# Refining a minibinder against SdhE, round by round

The target is the bacterial FAD assembly factor SdhE: MPTSETAEINRLRWQCRRGMLELDLLLIAFLENEYSSLDREARKGFATLLEYPDQTLQSWLISGSKIADKQMVEIVQIIRQGGRGHEAER

The starting design is a 90-residue helical minibinder: SRRERFRRRFRRYLRMLRGFIRNLSRYSPEEIKERVSFAARDILRDLARSGLSRDFYDLLVAYANFANSGSADALRRLYREALRIYRRVA

Co-folded model of the target and the binder:
């Protein structure tokens, strides 16, 4: 279904390619499987997140470091759990 | 079927990981990392598509820990996590 949303998703897909395998896999999987279910503010948050440096993204998304930028906390937590809060309920 | 192809790829990945673990001295760390990374993409994509968001993230983190450290312990943890997930989805 070729729409302006499809064009936006393709643009974001190019931005998800960071050259680090773990980041690429996480971001592309999230874009392909969860992005369309996000509300408008979360979608804006994801697009903004992609503007951050690779080292910052790896720290927040992979290593689980504290998220220094409060405006990114929600979208980072969503990504860490594939669309859900992160809390490990073992 | 799609589910059966998923299981076959997952089982092949497990055999590869186990083979490297049993034969660590026969391969360069770079070769192990490259082959583990190449195969990880399909497995993680399949998990994400299957709606197994928590399993996807857990495996991604285990993979990233191996990719960052290159240690045998991280490789064994990756295998253990992949095996746990495979038993759940098989």
């Amino acid at each position: 279904m070729p729409t302006s949303e499809t064009a936006e998703i393709n643009r974001l897909r190019w931005q998800c390619r960071r050259g680090m395998l773990e980041l690429d896999l996480l971001l592309i999987a999230f874009l392909e499987n969860e992005y369309s279910s996000l509300d408008r503010e979360a979608r804006k948050g994801f697009a903004t997140l992609l503007e951050y440096p690779d080292q910052t993204l790896q720290s927040w998304l992979i290593s689980g470091s504290k998220i220094a930028d409060k405006q990114m906390v929600e979208i980072v937590q969503i990504i860490r759990q594939g669309g859900r809060g992160h809390e490990a309920e073992r | 079927s799609r589910r059966e192809r998923f299981r076959r790829r997952f089982r092949r990945y497990l055999r590869m990981l186990r083979g490297f673990i049993r034969n660590l001295s026969r391969y360069s760390p770079e070769e192990i990392k490259e082959r583990v990374s190449f195969a990880a993409r399909d497995i993680l994509r399949d998990l994400a598509r299957s709606g197994l968001s928590r399993d996807f993230y857990d495996l991604l983190v285990a993979y990233a820990n191996f990719a960052n450290s290159g240690s045998a312990d991280a490789l064994r943890r990756l295998y253990r996590e992949a095996l746990r997930i495979y038993r759940r989805v098989a």

The site centers on a helical stretch of SdhE, where the nonpolar L21, L25, L26 and A29 lie alongside the acidic E22. From helix 2, binder R41 and L44 rest against target L25. Along helix 3, binder F56 meets target L26 and A29, binder L60 meets target E22 and L26, binder Y63 covers target L21 and E22, and binder A64 touches target E22. Binder Y57 hydrogen-bonds to the backbone of target L61, and binder R54 forms a salt bridge with target E89.

All structures and binding effects here are computed rather than measured, so they may be mistaken. Each round makes substitutions in the parent sequence, meaning the best binder so far.

## Round 1: A40→L + R49→T

Binder A40 and R49 sit in helix 2, neither in steady contact with SdhE. Versus the parent sequence, this variant is predicted to be about as good a binder.

L40 and T49 do not engage the target either, which probably explains the indifference. The parent sequence stays.

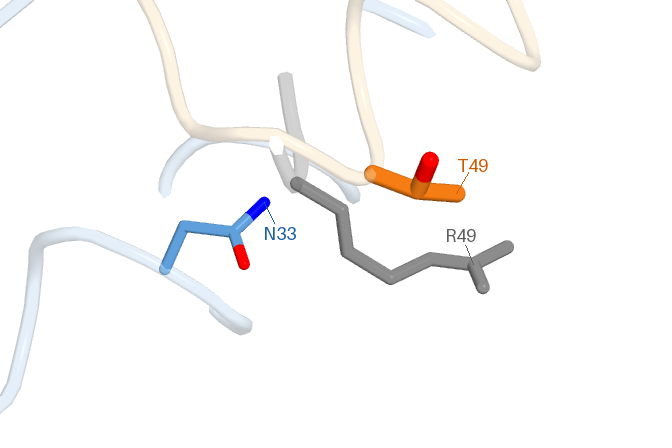
Binder R49→T near target N33, with the old side chain in gray, the new one in orange and the target in blue. In every panel, a dashed line is a polar contact in that particular model; some don't hold up in repeat predictions, and the text doesn't count them.

## Round 2: L44→F

Binder L44, in helix 2, lies against target L25. If L44→F is made, the binder is expected to bind better.

F44 keeps the same partner, but the binder shifts, bringing its loop residue L52 against target F30 and E34, with a hydrogen bond from the L52 backbone to E34. The broader ring may seat the helix differently on the target's leucine. F44 is carried forward.

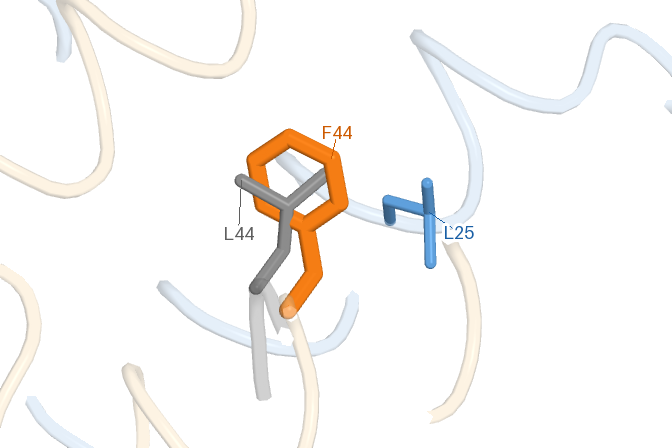
Binder L44→F beside target L25.

## Round 3: R54→H

In the shifted arrangement, binder R54 in helix 3 has no steady partner on the target. In our computational screen, R54→H is predicted to weaken binding greatly.

The variant cannot be placed reliably on SdhE, so contacts do not explain the loss. R54 stays.

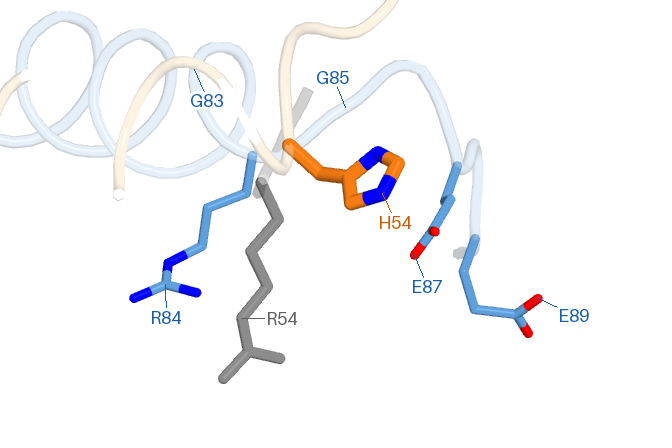
Binder R54→H with target G83, R84, G85, E87 and E89.

## Round 4: A39→G + I85→V

Binder A39 in helix 2 and I85 in helix 4 both lack lasting target contacts. Versus the parent sequence, the variant is predicted to be the stronger binder.

Neither new residue engages SdhE, yet the interface adjusts. Binder L52 trades target E34 for L26, which binder F56 releases. Binder R54 now leans on target R84 and forms a backbone-to-backbone hydrogen bond with target G83. The effect seems indirect and cannot be assigned to either substitution. Both are kept.

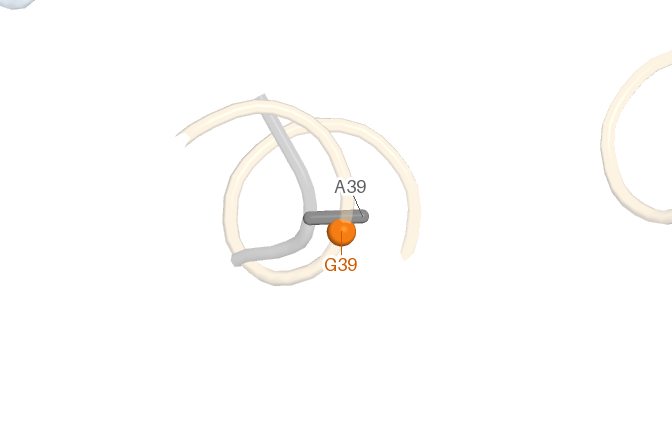
Binder A39→G, with the old binder superimposed on the new pose and no target residue near enough to draw.

## Round 5: G51→S + R54→Y

Binder G51, in a loop, grazes target A29 and N33. Binder R54 bonds to target G83 and lies against the similarly charged target R84. With both substitutions, the binder is expected to bind far worse.

No dependable complex emerges. The loop may need glycine's flexibility, or tyrosine may fit poorly, but this pair cannot separate the two. Both are dropped.

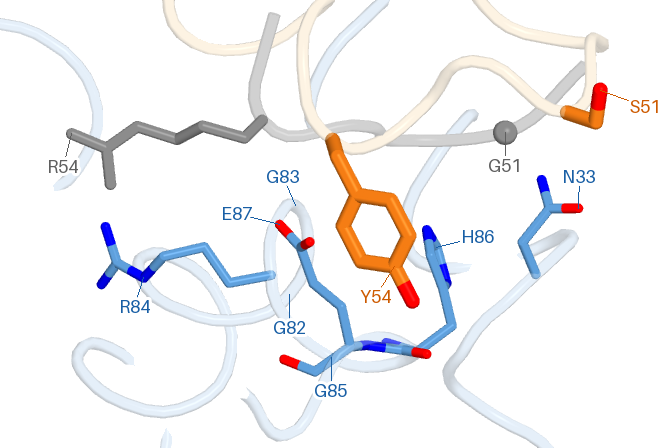
Binder G51→S + R54→Y, overlaid on the earlier design's pose, with target N33 and G82 through E87.

## Round 6: F44→V + R45→E

In helix 2, binder F44 rests on target L25, which binder R45 only brushes. Our screen predicts that the pair weakens binding sharply.

The binder's placement becomes uncertain. Short, branched valine may fail to reach the leucine, although the neighboring charge reversal could also be responsible. The parent sequence is unchanged.

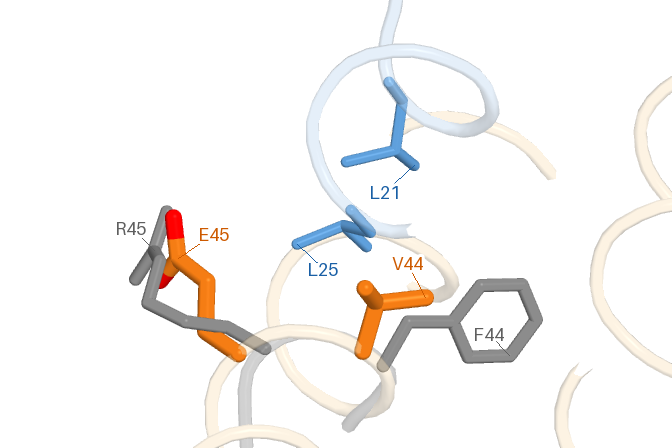
Binder F44→V + R45→E, overlaid on the earlier design's pose, with target L21 and L25.

## Round 7: R54→Y

Tyrosine now replaces binder R54, the partner of target G83 and R84, with no accompanying change. Versus the parent sequence, this variant is predicted to be the weaker binder.

Y54 spreads over target A29, F30, E34, G82 and G83 and hydrogen-bonds to the F30 backbone. Meanwhile, binder L52 loses target L26 and A29. The ring appears to compete with its neighbor for one patch, so its new contacts come at a price. It is not kept.

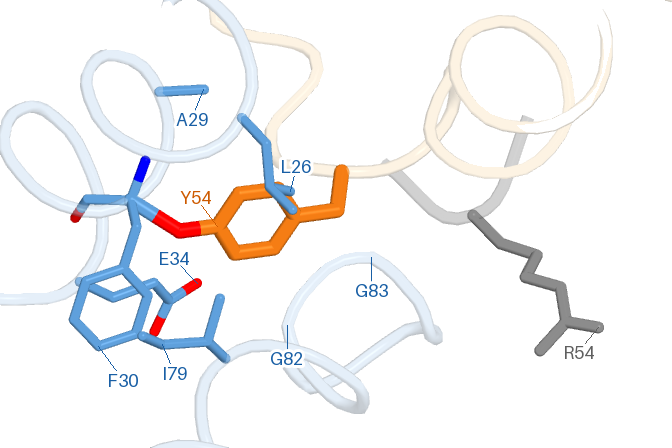
Binder R54→Y with target L26, A29, F30, E34, I79, G82 and G83, the old binder superimposed on the new pose.

## Round 8: L52→Y

From the loop between helices 2 and 3, binder L52 touches target L26, A29, F30, G82 and G83. If L52→Y is made, the binder is expected to bind far better.

Y52 nestles among target A29, F30, E34, I79 and G82 and hydrogen-bonds to the I79 backbone. The backbone of binder A48 gains a hydrogen bond to target N33. Binder R54 moves from target G83 and R84 to Q81, near R90, and binder L60 leaves target E22.

Tyrosine probably suits this patch because its ring covers nonpolar surface while its hydroxyl can pair with exposed backbone. Y52 joins the parent sequence.

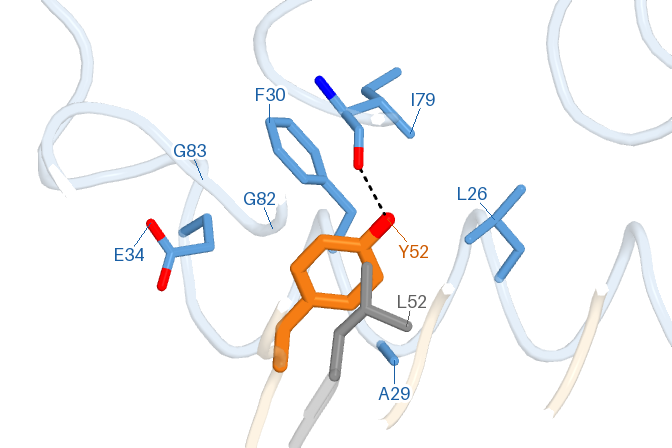
Binder L52→Y among target L26, A29, F30, E34, I79, G82 and G83.

## Round 9: F44→W + V61→Y

Binder F44 sits on target L25, while binder V61 in helix 3 skims target L61 and I62. In our screen, enlarging both is predicted to weaken binding severely.

There is no trustworthy bound structure to inspect. Crowding is plausible at either position, and neither substitution is retained.

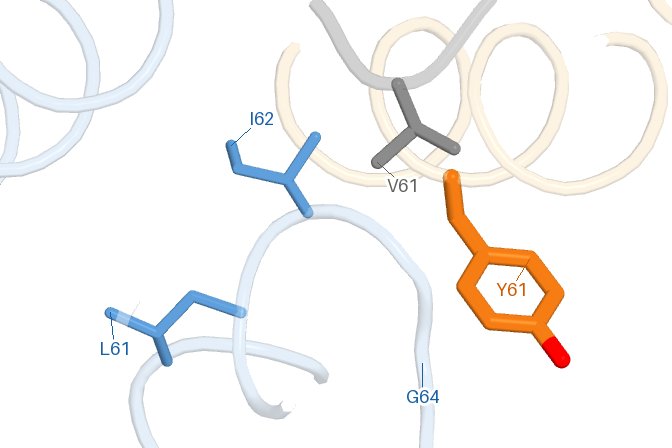
Binder V61→Y with target L61, I62 and G64.

## Round 10: A64→R

Binder A64, in helix 3, touches target E22. Versus the parent sequence, the A64→R variant is modelled as a roughly equal binder.

R64 forms a salt bridge with target E22 and reaches target M20 and I62, while binder L60 loses target L25. That loss, or the cost of ordering and desolvating a long charged side chain, may cancel the gain. A64 stays.

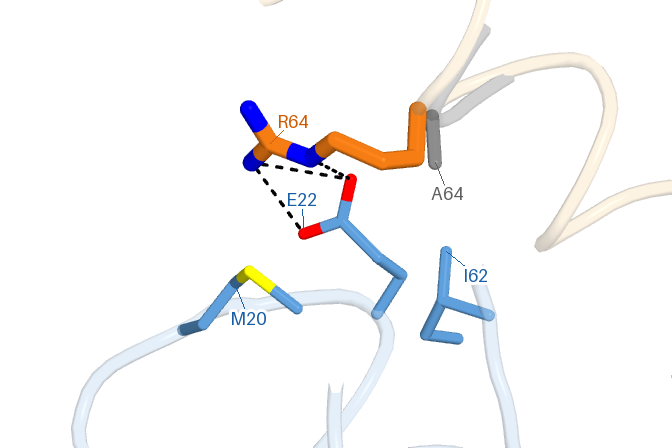
Binder A64→R with target M20, E22 and I62.

## Round 11: S53→R

Binder S53, in the loop, makes only glancing contact with target G82. With arginine here, the binder is expected to bind worse.

R53 reaches target H86, and binder F56 and L60 regain target L26 and E22, respectively. However, binder Y52 no longer packs against target I79, nor binder Y57 against target L61. The seating of these tyrosines may matter more than the added contacts. S53 remains.

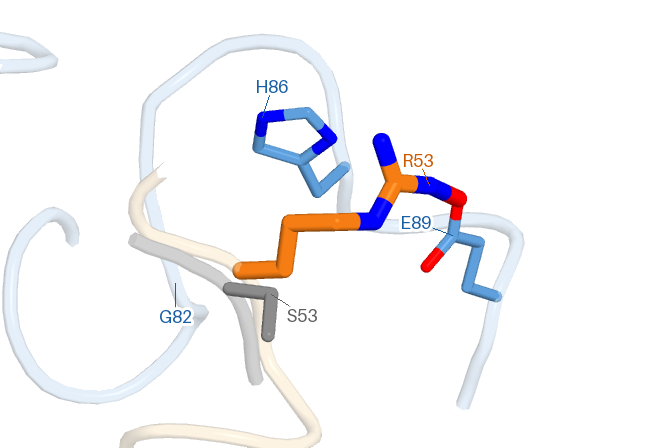
Binder S53→R with target G82, H86 and E89.

## Round 12: M16→L + R54→Q

Binder M16, in helix 1, has no steady target contact. Binder R54 hydrogen-bonds to the backbone of target R80 and lies against target Q81 and R90. Our screen predicts that the pair strengthens binding.

Q54 preserves the contacts with target R80 and Q81 without holding a positive charge beside target R90. Binder F56 gains target L26, and binder Y57 loses its packing against target L61. Relief of repulsion is a reasonable explanation, though binder L16, still off the interface, could contribute. Both substitutions are carried forward.

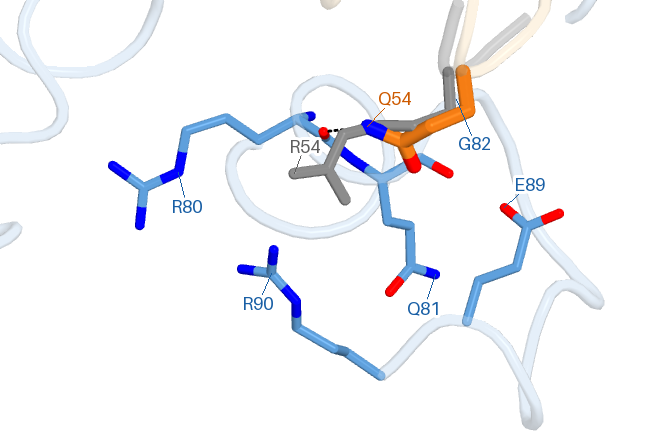
Binder R54→Q with target R80, Q81, G82, E89 and R90.

## Round 13: Y57→M + A90→F

Binder Y57 lies against target L26 and R80 and hydrogen-bonds to the backbone of target L61. The binder's terminal A90 has no regular partner. Versus the parent sequence, this variant is predicted to bind more weakly.

M57 keeps only target L26, binder Q54 lets go of target R80 and Q81, and binder F90 finds no steady contact. Losing the tyrosine's ring and hydroxyl is the likelier cause, though it is not tested alone. Both are discarded.

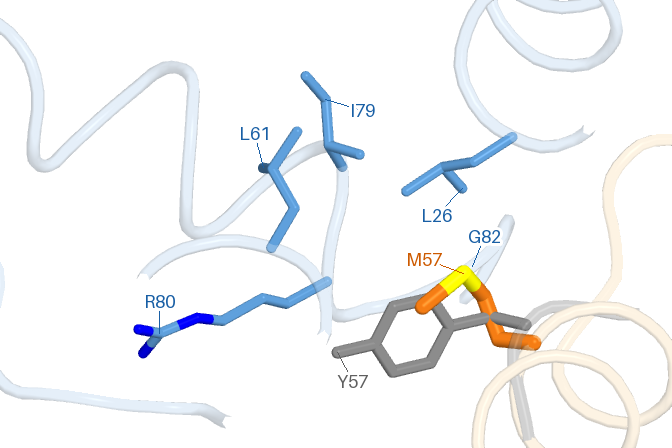
Binder Y57→M with target L26, L61, I79, R80 and G82.

## Round 14: Q54→D + Y63→R

In helix 3, binder Q54 holds target R80 and Q81, and binder Y63 covers target L21. If both are replaced, the binder is expected to bind worse.

D54 merely grazes target Q81 and G82. R63 exchanges target L21 for a salt bridge with target E22, and binder Y52 and F56 both lose target L26. Aspartate is shorter than glutamine and lacks its side-chain hydrogen-bond donor, and the salt bridge apparently cannot repay the combined losses. The parent sequence stands.

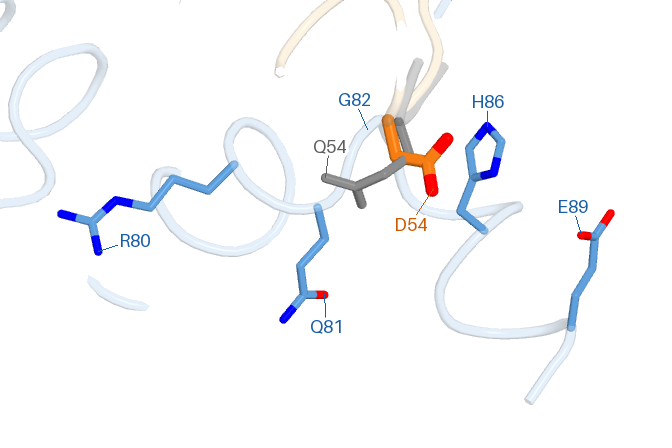
Binder Q54→D with target R80, Q81, G82, H86 and E89.

## Round 15: Y52→M + Y57→F

Both binder tyrosines combine packing with a hydrogen bond to the target backbone, Y52 at I79 and Y57 at L61. In our screen, replacing them is predicted to weaken binding greatly.

Both bonds disappear. M52 retains target A29, F30 and E34 and adds a backbone-to-backbone bond with target G83. F57 still touches target L26 and R80, but binder Q54 loses target R80 and Q81. Since much packing survives, the hydroxyls probably matter, although their shares and that of the missing ring are unresolved. Both tyrosines stay.

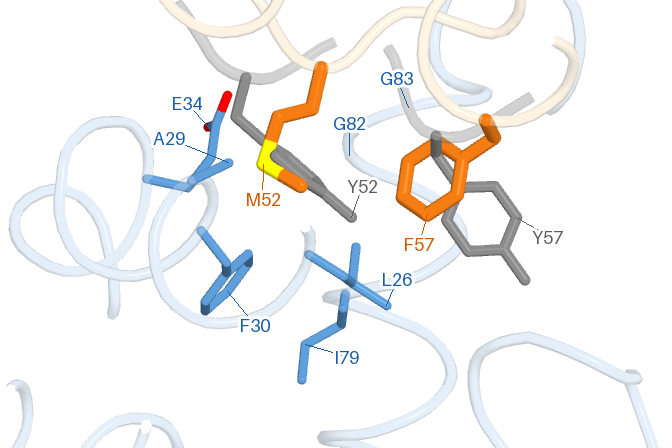
Binder Y52→M + Y57→F with target L26, A29, F30, E34, I79, G82 and G83.

## Round 16: R9→D

Binder R9, in helix 1, makes no sustained contact with SdhE. Versus the parent sequence, the R9→D variant is predicted to bind about equally well.

D9 also stays off the target, presumably leaving the reversed charge little to act on. It is not adopted.

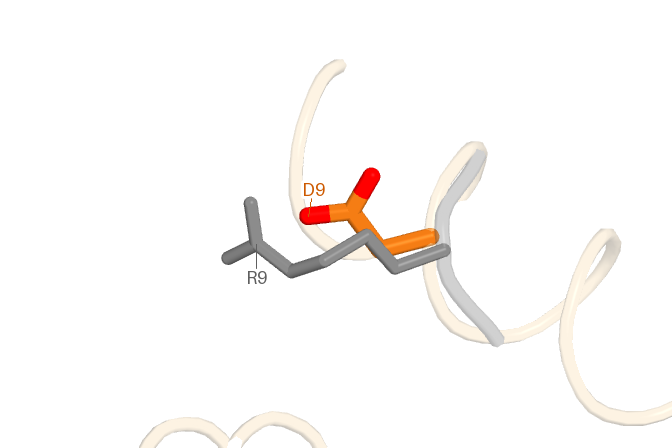
Binder R9→D, with no target residue close enough to show.

## The resulting design

The best design comes from round 12 and carries M16→L + A39→G + L44→F + L52→Y + R54→Q + I85→V. It is predicted to bind far better than the starting design, with a confidently modelled interface.

Its sequence is: SRRERFRRRFRRYLRLLRGFIRNLSRYSPEEIKERVSFGARDIFRDLARSGYSQDFYDLLVAYANFANSGSADALRRLYREALRVYRRVA

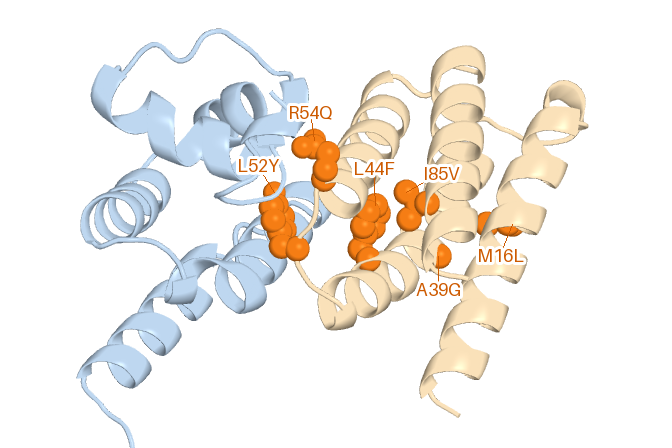
The whole final complex, with SdhE in pale blue, the binder in pale orange and side chains that differ from the start as orange spheres.

## What SdhE wants from a binder

The predictions favor nonpolar cover for the target's leucine-rich helix. Binder F44 sits on target L25, binder F56 and L60 share target L26, and binder R41 and Y63 lie against target L21. At binder position 44, phenylalanine is preferred to leucine, while valine and tryptophan fare poorly in paired substitutions.

They also favor hydrogen bonds to the target backbone. Tyrosine at binder position 52, bonding to target I79, gives the largest predicted gain. Binder Y57 plays a similar part at target L61, and a neutral glutamine at binder position 54 reaches target R80 without adding charge near the target's arginine-bearing tail.

The predictions argue against histidine or tyrosine at binder position 54 and arginine at 53. Less certainly, because the changes come in pairs, they discourage aspartate at 54 and replacing the interface tyrosines. Salt bridges to target E22 bring no predicted net gain in the variants tried, so a new contact is best weighed against whatever it displaces.